Side-chain changes in a minibinder for a periplasmic heavy metal sensor

The target is a periplasmic heavy metal sensor from Gemmatimonadota, possibly one domain of the full protein.

Target sequence: MTITVRSQSFMTGLVVLLLASPMYADAQVRGDRSQDREQMEQRFRRQMVRTMQQRLELDDVQVESLLEVLRSHQGDRRRLGQADMAVRRRVEALMLEGATDEAEAEQLMARMRRLRTEEARLFAQEQEELLKFLTAVQVLKLQSIRDDMGRRIQRLRGRDGPGPRSPRGNGYI

Starting binder, 70 residues: MSEAARKFKEKIRRKRDSLAGRNVSLMDLWEPFLELFDEVDDLLDEISPDEARELYSSIVLEFIEVLESQ

Predicted complex (target, then binder):
Amino acid sequence: MTITVRSQSFMTGLVVLLLASPMYADAQVRGDRSQDREQMEQRFRRQMVRTMQQRLELDDVQVESLLEVLRSHQGDRRRLGQADMAVRRRVEALMLEGATDEAEAEQLMARMRRLRTEEARLFAQEQEELLKFLTAVQVLKLQSIRDDMGRRIQRLRGRDGPGPRSPRGNGYI
Amino acid sequence: MSEAARKFKEKIRRKRDSLAGRNVSLMDLWEPFLELFDEVDDLLDEISPDEARELYSSIVLEFIEVLESQ
Repeated sequence: MTITVRSQSFMTGLVVLLLASPMYADAQVRGDRSQDREQMEQRFRRQMVRTMQQRLELDDVQVESLLEVLRSHQGDRRRLGQADMAVRRRVEALMLEGATDEAEAEQLMARMRRLRTEEARLFAQEQEELLKFLTAVQVLKLQSIRDDMGRRIQRLRGRDGPGPRSPRGNGYI
Repeated sequence: MSEAARKFKEKIRRKRDSLAGRNVSLMDLWEPFLELFDEVDDLLDEISPDEARELYSSIVLEFIEVLESQ
């Protein structure tokens, strides 16, 4: 049984997928991916955006505003996600090496605290911006879809093939 | 259709069936979707360009079906 915690990777992936921007998905960022892959990936992204619009009951203006908010924070989210993954990987390596370097452990702990603080600030700022045009319920639904807060999503992501899950209702995007 | 492509189409269907029997969020679809796409990329030396295009399309169609069944 494999247990995997990849919450930041999921958050970064969702932001990329929902933005559906051709410039954002250039071949250099994605390596040697083919044009056929890009076309089919965009088709799925568009369908997910339409499904999100339906499930959150957004009109077209609200969807455009939502995508713009997500786009405006995309760089910060990617940077934080990459920094968090780097810290997690270094912690795992330290544990495999026998976990004897107290100075490095303290530095990693300090980096984790700083990342958590910045994530919380970004979260609050994004929520404030969304509430200008979404209801609180809509924001909560969106955040449940994007949820990398470490609960049910992390449990599900650690598996090859999903196991039985708690019902989450079809209102999630 | 090559053997590699045919086996991969069966893998796509098994993943669809695994997801379709449950209530999954849109986030729960993203990672398996990308994993399957990356796996097609790993097969590019063993399949024709037409086969690769068919596999990407099959993944999209099956995952849209899961999405719409929710």

The site is largely helical. In the starting complex, the binder's second and third helices lie along a stretch of the target that runs from charged D36 and R37, past M40, E41, R43 and F44, to Q47, M48, T51 and M52. Every structure and binding outcome described here is computed rather than measured. Each mutant is made from, and compared with, the best design so far, called the reference.

Mutant 1. If L to R at position 26 and D to L at position 28 are introduced, the predicted verdict is severe impairment. In the second helix, binder L26 rests against target M48, T51 and M52, while binder D28 has no stable partner. The mutant cannot be placed reliably, plausibly because a charge suits that mostly nonpolar patch poorly, though either mutation could be responsible. The starting design remains the reference.

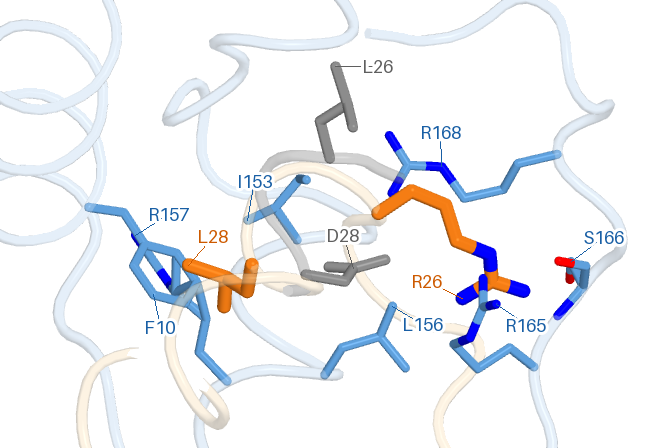
L to R at position 26 and D to L at position 28, with old side chains gray, new ones orange, and target residues, including F10, I153, L156 and R157, blue. Here and below, any dashes link polar atoms that lie close in one sampled model; the text follows the consensus of the predictions, so the two can differ.

Mutant 2. With the reference as the baseline, L to F at position 44 and L to D at position 61 raise predicted affinity. Binder L44 has no consistent contact, whereas the phenylalanine lies against target R30 and R33, with a backbone hydrogen bond to R33. Binder I47 gains such a bond too. In the third helix, a leucine that only grazes target R43 gives way to an aspartate that forms a salt bridge with it. Either may help, and both are carried forward.

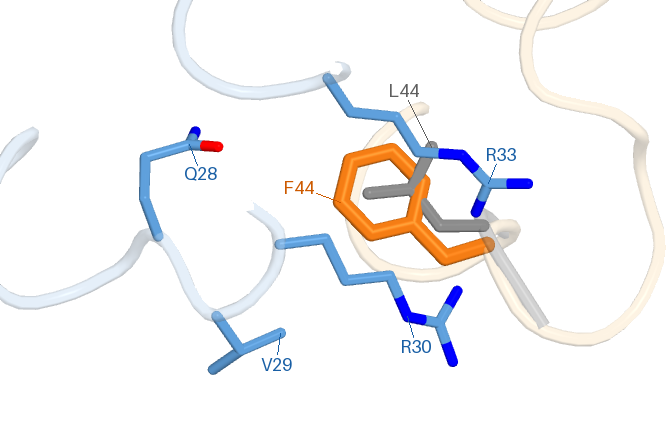
L to F at position 44, with target Q28, V29, R30 and R33.

Mutant 3. F to V at position 33, applied to this binder, yields a much tighter predicted complex. The old ring, in the second helix, contacts target E41 and F44; valine keeps only F44. The binder shifts, its L26 leaving target M48 while its R16 reaches target L156 and pairs with D160, despite nearing the like charge of R159. The smaller side chain may let the helices settle more favorably. This mutant becomes the reference.

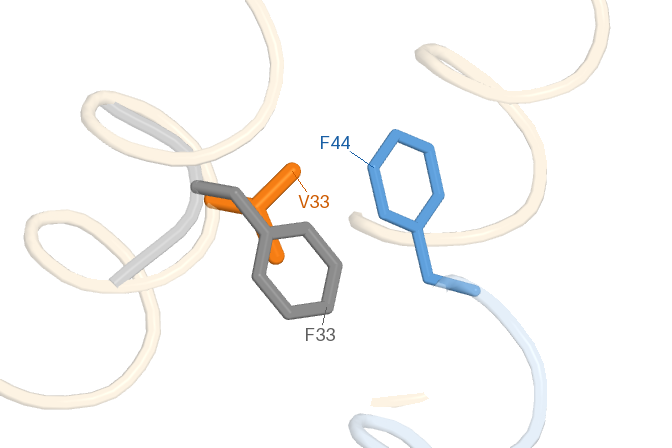
F to V at position 33, with target F44.

Mutant 4. From what the model says, L to P at position 67 likely diminishes binding greatly. Near the end of the third helix, binder L67 meets target F44, Q47 and M48 and makes a backbone hydrogen bond to R152. With proline, no dependable arrangement emerges. Proline lacks both an amide hydrogen and leucine's reach, so it may disturb helix and packing together. Leucine stays.

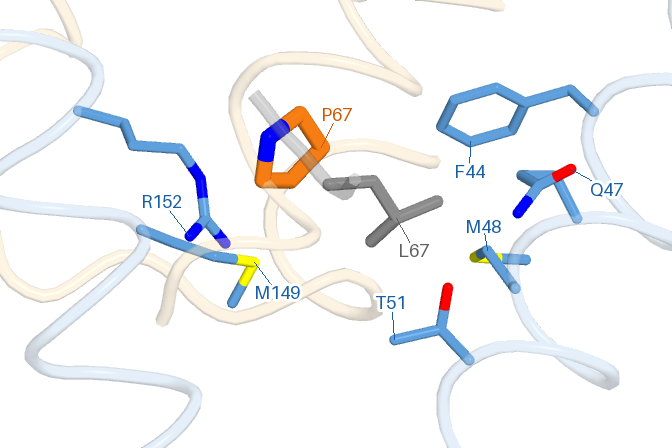
L to P at position 67, with target F44, Q47, M48 and R152.

Mutant 5. Following A to I at position 20, predicted binding is sharply reduced. Binder A20, in the loop after the first helix, brushes target I153, Q154 and R157. Isoleucine holds no lasting contact, and binder R16 loses target L156 and D160, although binder L26 regains target M48. The branched side chain probably keeps the loop from approaching closely. Alanine is retained.

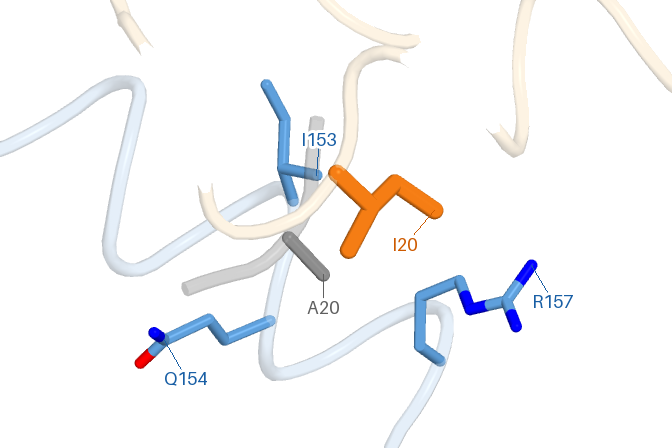
A to I at position 20, with target I153, Q154 and R157.

Mutant 6. If Y to F at position 56 and D to Y at position 61 are introduced, the computed verdict is essentially no change. Binder F56 keeps the tyrosine's contacts with target D36, R37 and M40, suggesting that the hydroxyl is dispensable. Binder Y61 replaces the salt bridge to target R43 with a hydrogen bond and packing, perhaps an even exchange. Neither mutation is kept.

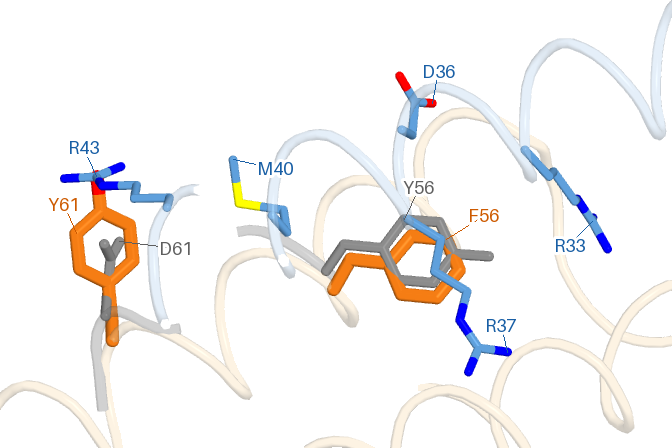
Y to F at position 56 and D to Y at position 61, with target D36, R37, M40 and R43.

Mutant 7. Relative to the reference, V to S at position 33 and L to W at position 67 greatly lower predicted affinity. Both original side chains touch target F44, and the mutant has no trustworthy placement. Serine may be too polar for that aromatic surface, or tryptophan too bulky; the pair cannot distinguish these explanations. The reference stands.

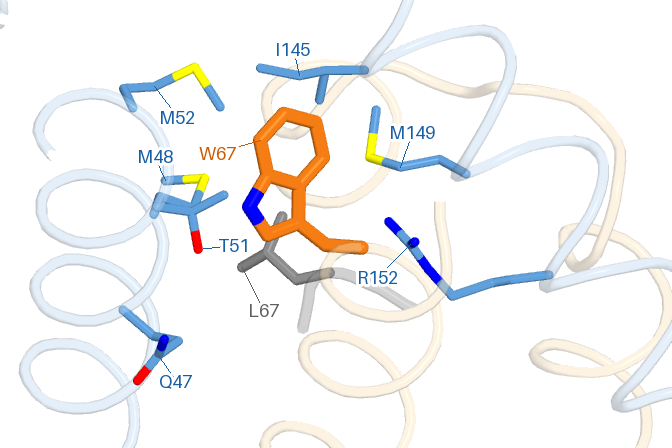
L to W at position 67, with target Q47, M48, T51 and M149.

Mutant 8. L to M at position 26 yields a binder predicted to be roughly equivalent to the reference. Leucine here contacts target M52, L70 and M149. Methionine keeps M52 and M149 and trades L70 for T51 and I145. A flexible, nonpolar chain of similar size seems to serve the patch equally well. Leucine is retained.

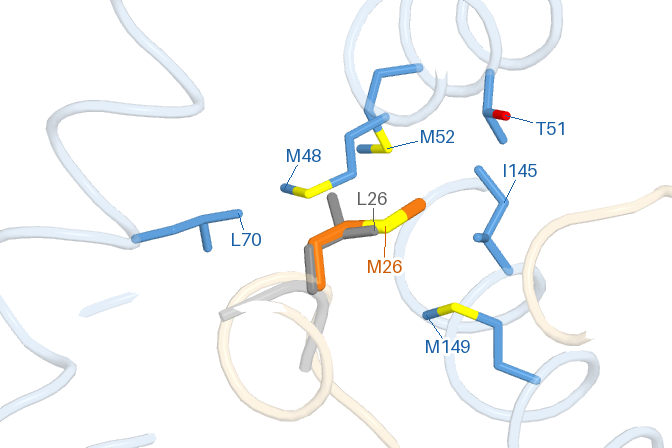
L to M at position 26, with target T51, M52, L70, I145 and M149.

Mutant 9. According to the model, L to V at position 19 likely has little effect on binding. Either side chain, projecting from the first helix, leans on target I153, so the extra length of leucine appears unnecessary. Binder V24 gains a contact with target M149, without evident benefit. The reference is unchanged.

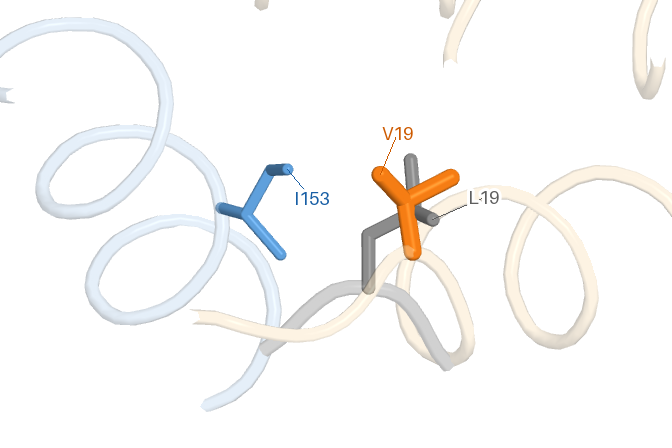
L to V at position 19, with target I153.

Mutant 10. Following L to F at position 19 and F to H at position 37, predicted binding is enhanced. In the second helix, histidine keeps the old ring's contacts with target R37 and E41, gives up M40, and adds a hydrogen bond to E41. Binder F19 only skims target G150 and I153, but binder R16 and A20 now settle against I153. Backbone hydrogen bonds to target R152 are lost. A polar ring plausibly suits the charged surroundings of position 37, although neither mutation is tested alone. Both are carried forward.

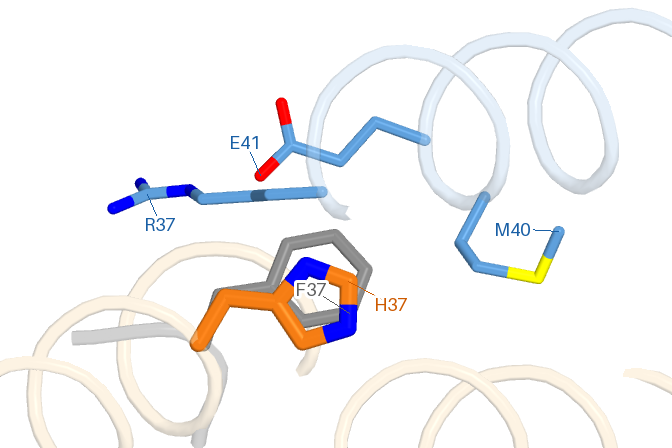
F to H at position 37, with target R37, M40 and E41.

Mutant 11. If M to Y at position 27 and Y to D at position 56 are introduced, binding is expected to suffer greatly. Binder Y27 keeps methionine's target partners L70, R71 and Q74, adding M48 and a hydrogen bond to R71. Binder D56 replaces ring packing against target R33, D36 and R37 with salt bridges to both arginines and contact with M40. Elsewhere, binder N23, D28 and D38 lose polar links to target R77, Q74 and R37, respectively. The losses may outweigh the attractive new contacts. Both mutations are dropped.

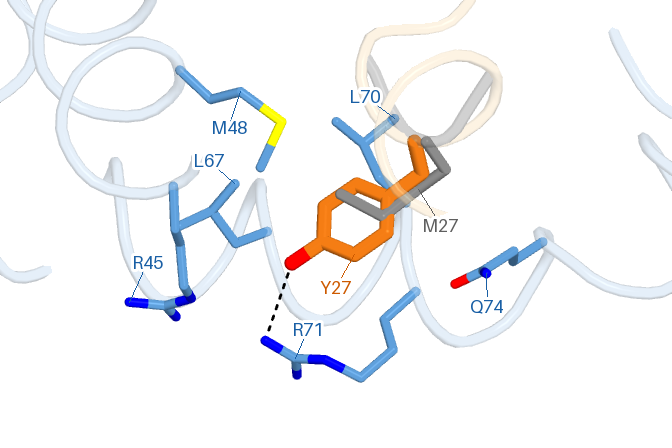
M to Y at position 27, with target M48, L70, R71 and Q74.

Mutant 12. Against the reference, V to L at position 60 and D to L at position 61 lower computed affinity steeply. Binder V60 sits among target M40, R43 and F44, and binder D61 pairs with that same arginine. No convincing complex emerges for the mutant. Crowding at 60, loss of a polar partner at 61, or both could be responsible. Neither is kept.

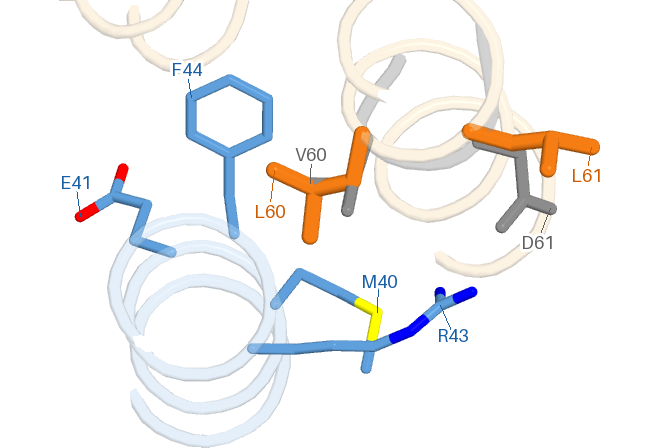
V to L at position 60 and D to L at position 61, with target M40, E41, R43 and F44.

Mutant 13. I to V at position 64, applied to this binder, yields a looser predicted complex. The shorter third-helix side chain still reaches target F44 and Q47 but no longer R43. Farther away, binder D28 and E31 lose contacts with target Q74. Isoleucine's extra carbon may help seat the binder as a whole, and isoleucine stays.

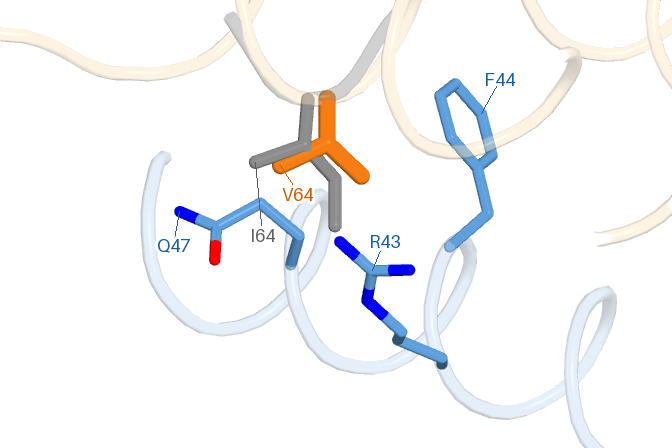
I to V at position 64, with target R43, F44 and Q47.

Mutant 14. The model suggests that L to W at position 26 and D to Y at position 41 likely diminish binding severely. Binder L26 nestles among target M48, M52, L70 and M149, while binder D41 forms a salt bridge with target R37. The mutant's position on the target is uncertain. Tryptophan may overfill a space that accepts leucine or methionine, and tyrosine removes a complementary charge. The reference stands.

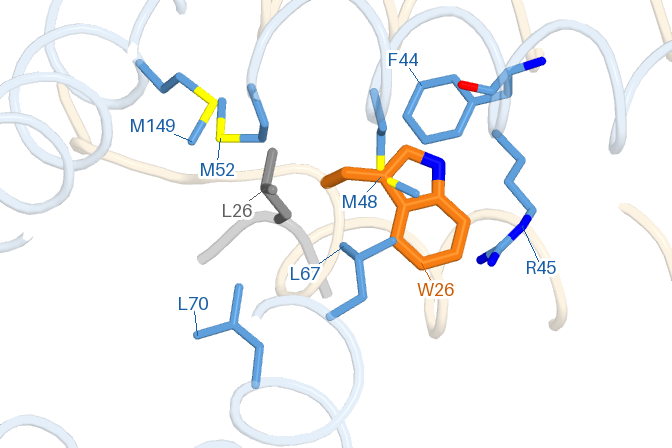
L to W at position 26, with target M48, M52, L70 and M149.

Mutant 15. Following R to L at position 22 and S to D at position 48, modelled binding is reduced. Both are loop positions with only glancing contacts, binder R22 at target G81, M85, R146 and G150, and binder S48 at target R33. Neither replacement engages the target steadily, and binder R16 and A20 lose their packing against target I153. The faint local contacts do not readily explain the result. Neither mutation is kept.

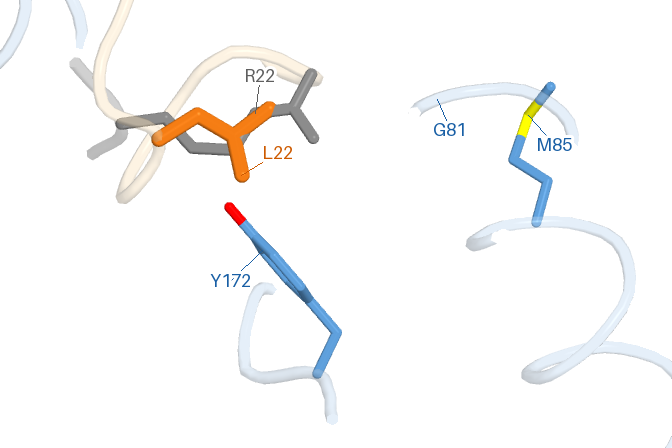
R to L at position 22, with target G81, M85 and Y172.

Mutant 16. If A to I at position 20 and R to K at position 22 are introduced, the predicted verdict is a large impairment. Binder A20 fits against target I153 and Q154, but neither new residue finds a stable partner. The binder shifts, its G21 losing a backbone hydrogen bond with target G150 and its R16 leaving target I153 and L156. Mutant 5 suggests that isoleucine could suffice to cause this, though lysine may contribute. The reference is unchanged.

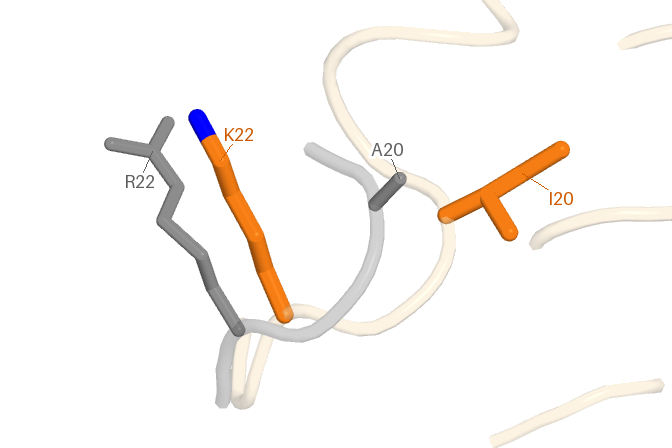
A to I at position 20 and R to K at position 22, with no target residue near enough to be drawn.

Mutant 17. With the reference as the baseline, V to H at position 24 and H to G at position 37 greatly lower expected affinity. Binder V24, in the loop, touches target M149 and bonds backbone to backbone with R146; histidine does neither. Glycine at 37 makes a backbone hydrogen bond to target R37 but forfeits the ring's packing and its bond to target E41. It may also loosen the helix. Either site could account for the loss, and both mutations are dropped.

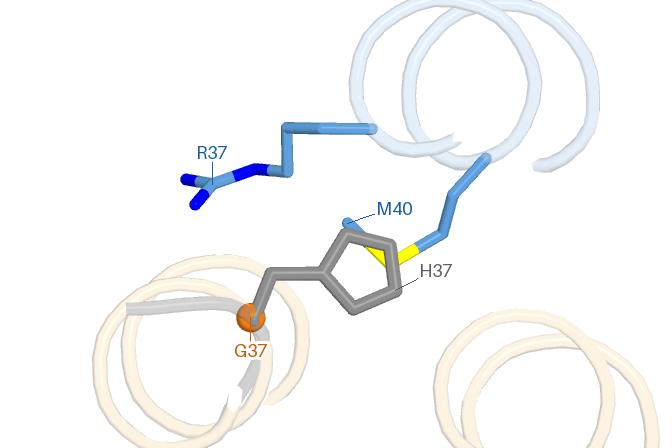
H to G at position 37, with target R37 and M40.

Mutant 18. L to F at position 34 and I to E at position 47, applied together, yield a far looser binder in the prediction. Binder F34 keeps leucine's contact with target E41 and adds M23. Binder E47, in a loop, loses the backbone hydrogen bond to target R33. Binder N23, L26 and D28 also lose links to target R77, L70 and Q74, respectively, suggesting a wider disturbance that cannot be assigned to one mutation. Neither is kept.

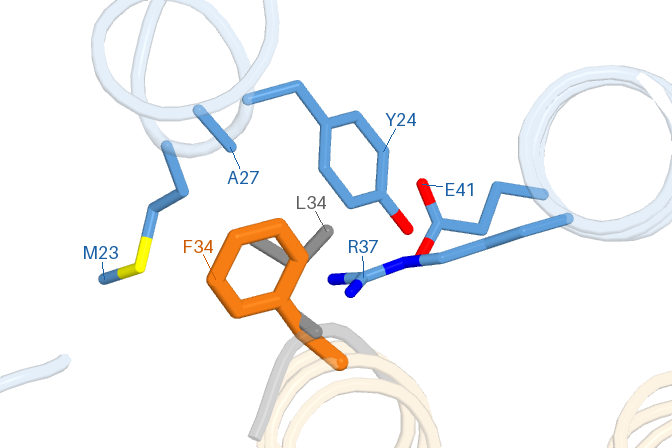
L to F at position 34, with target M23, R37 and E41.

The best design overall is mutant 10, predicted to bind far better than the start. It carries L to F at position 19, F to V at position 33, F to H at position 37, L to F at position 44 and L to D at position 61.

Final binder: MSEAARKFKEKIRRKRDSFAGRNVSLMDLWEPVLELHDEVDDLFDEISPDEARELYSSIVDEFIEVLESQ

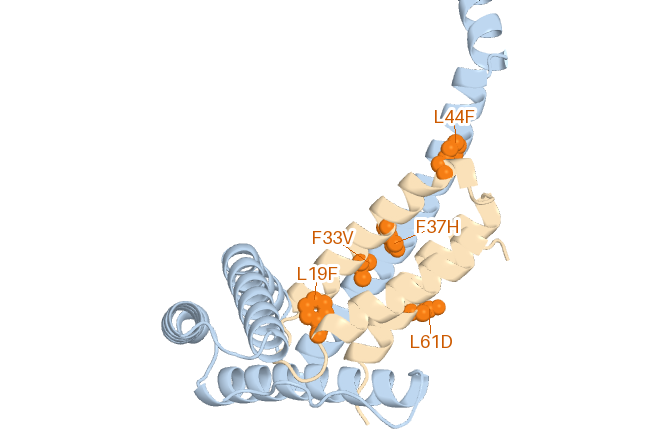
The whole final complex, with the target pale blue, the binder pale orange, and side chains that differ from the start as orange spheres.

For this target, the predictions favor a nonpolar center of carefully sized side chains. Binder V33, V60, I64 and L67 gather around target F44, while leucine or methionine at binder position 26 meets the methionine-rich patch. Single mutations give the clearest preferences: valine over phenylalanine at 33, isoleucine over valine at 64, leucine over proline at 67, and alanine over isoleucine at 20, where the loop approaches target I153 and Q154.

Around that center, the predictions favor partners for the target's charged residues, although the evidence comes from paired mutations. These partners are aromatic rings at binder positions 44 and 56 beside target R33, histidine at 37 for target E41, aspartate at 41 for target R37, and a hydrogen-bonding or acidic side chain at 61 for target R43. Also on paired evidence, they disfavor charge at binder position 26, tryptophan at 26 or 67, serine at 33, glycine at 37 and aspartate at 56. A new local contact is best avoided when it costs the polar links to target Q74 and R77.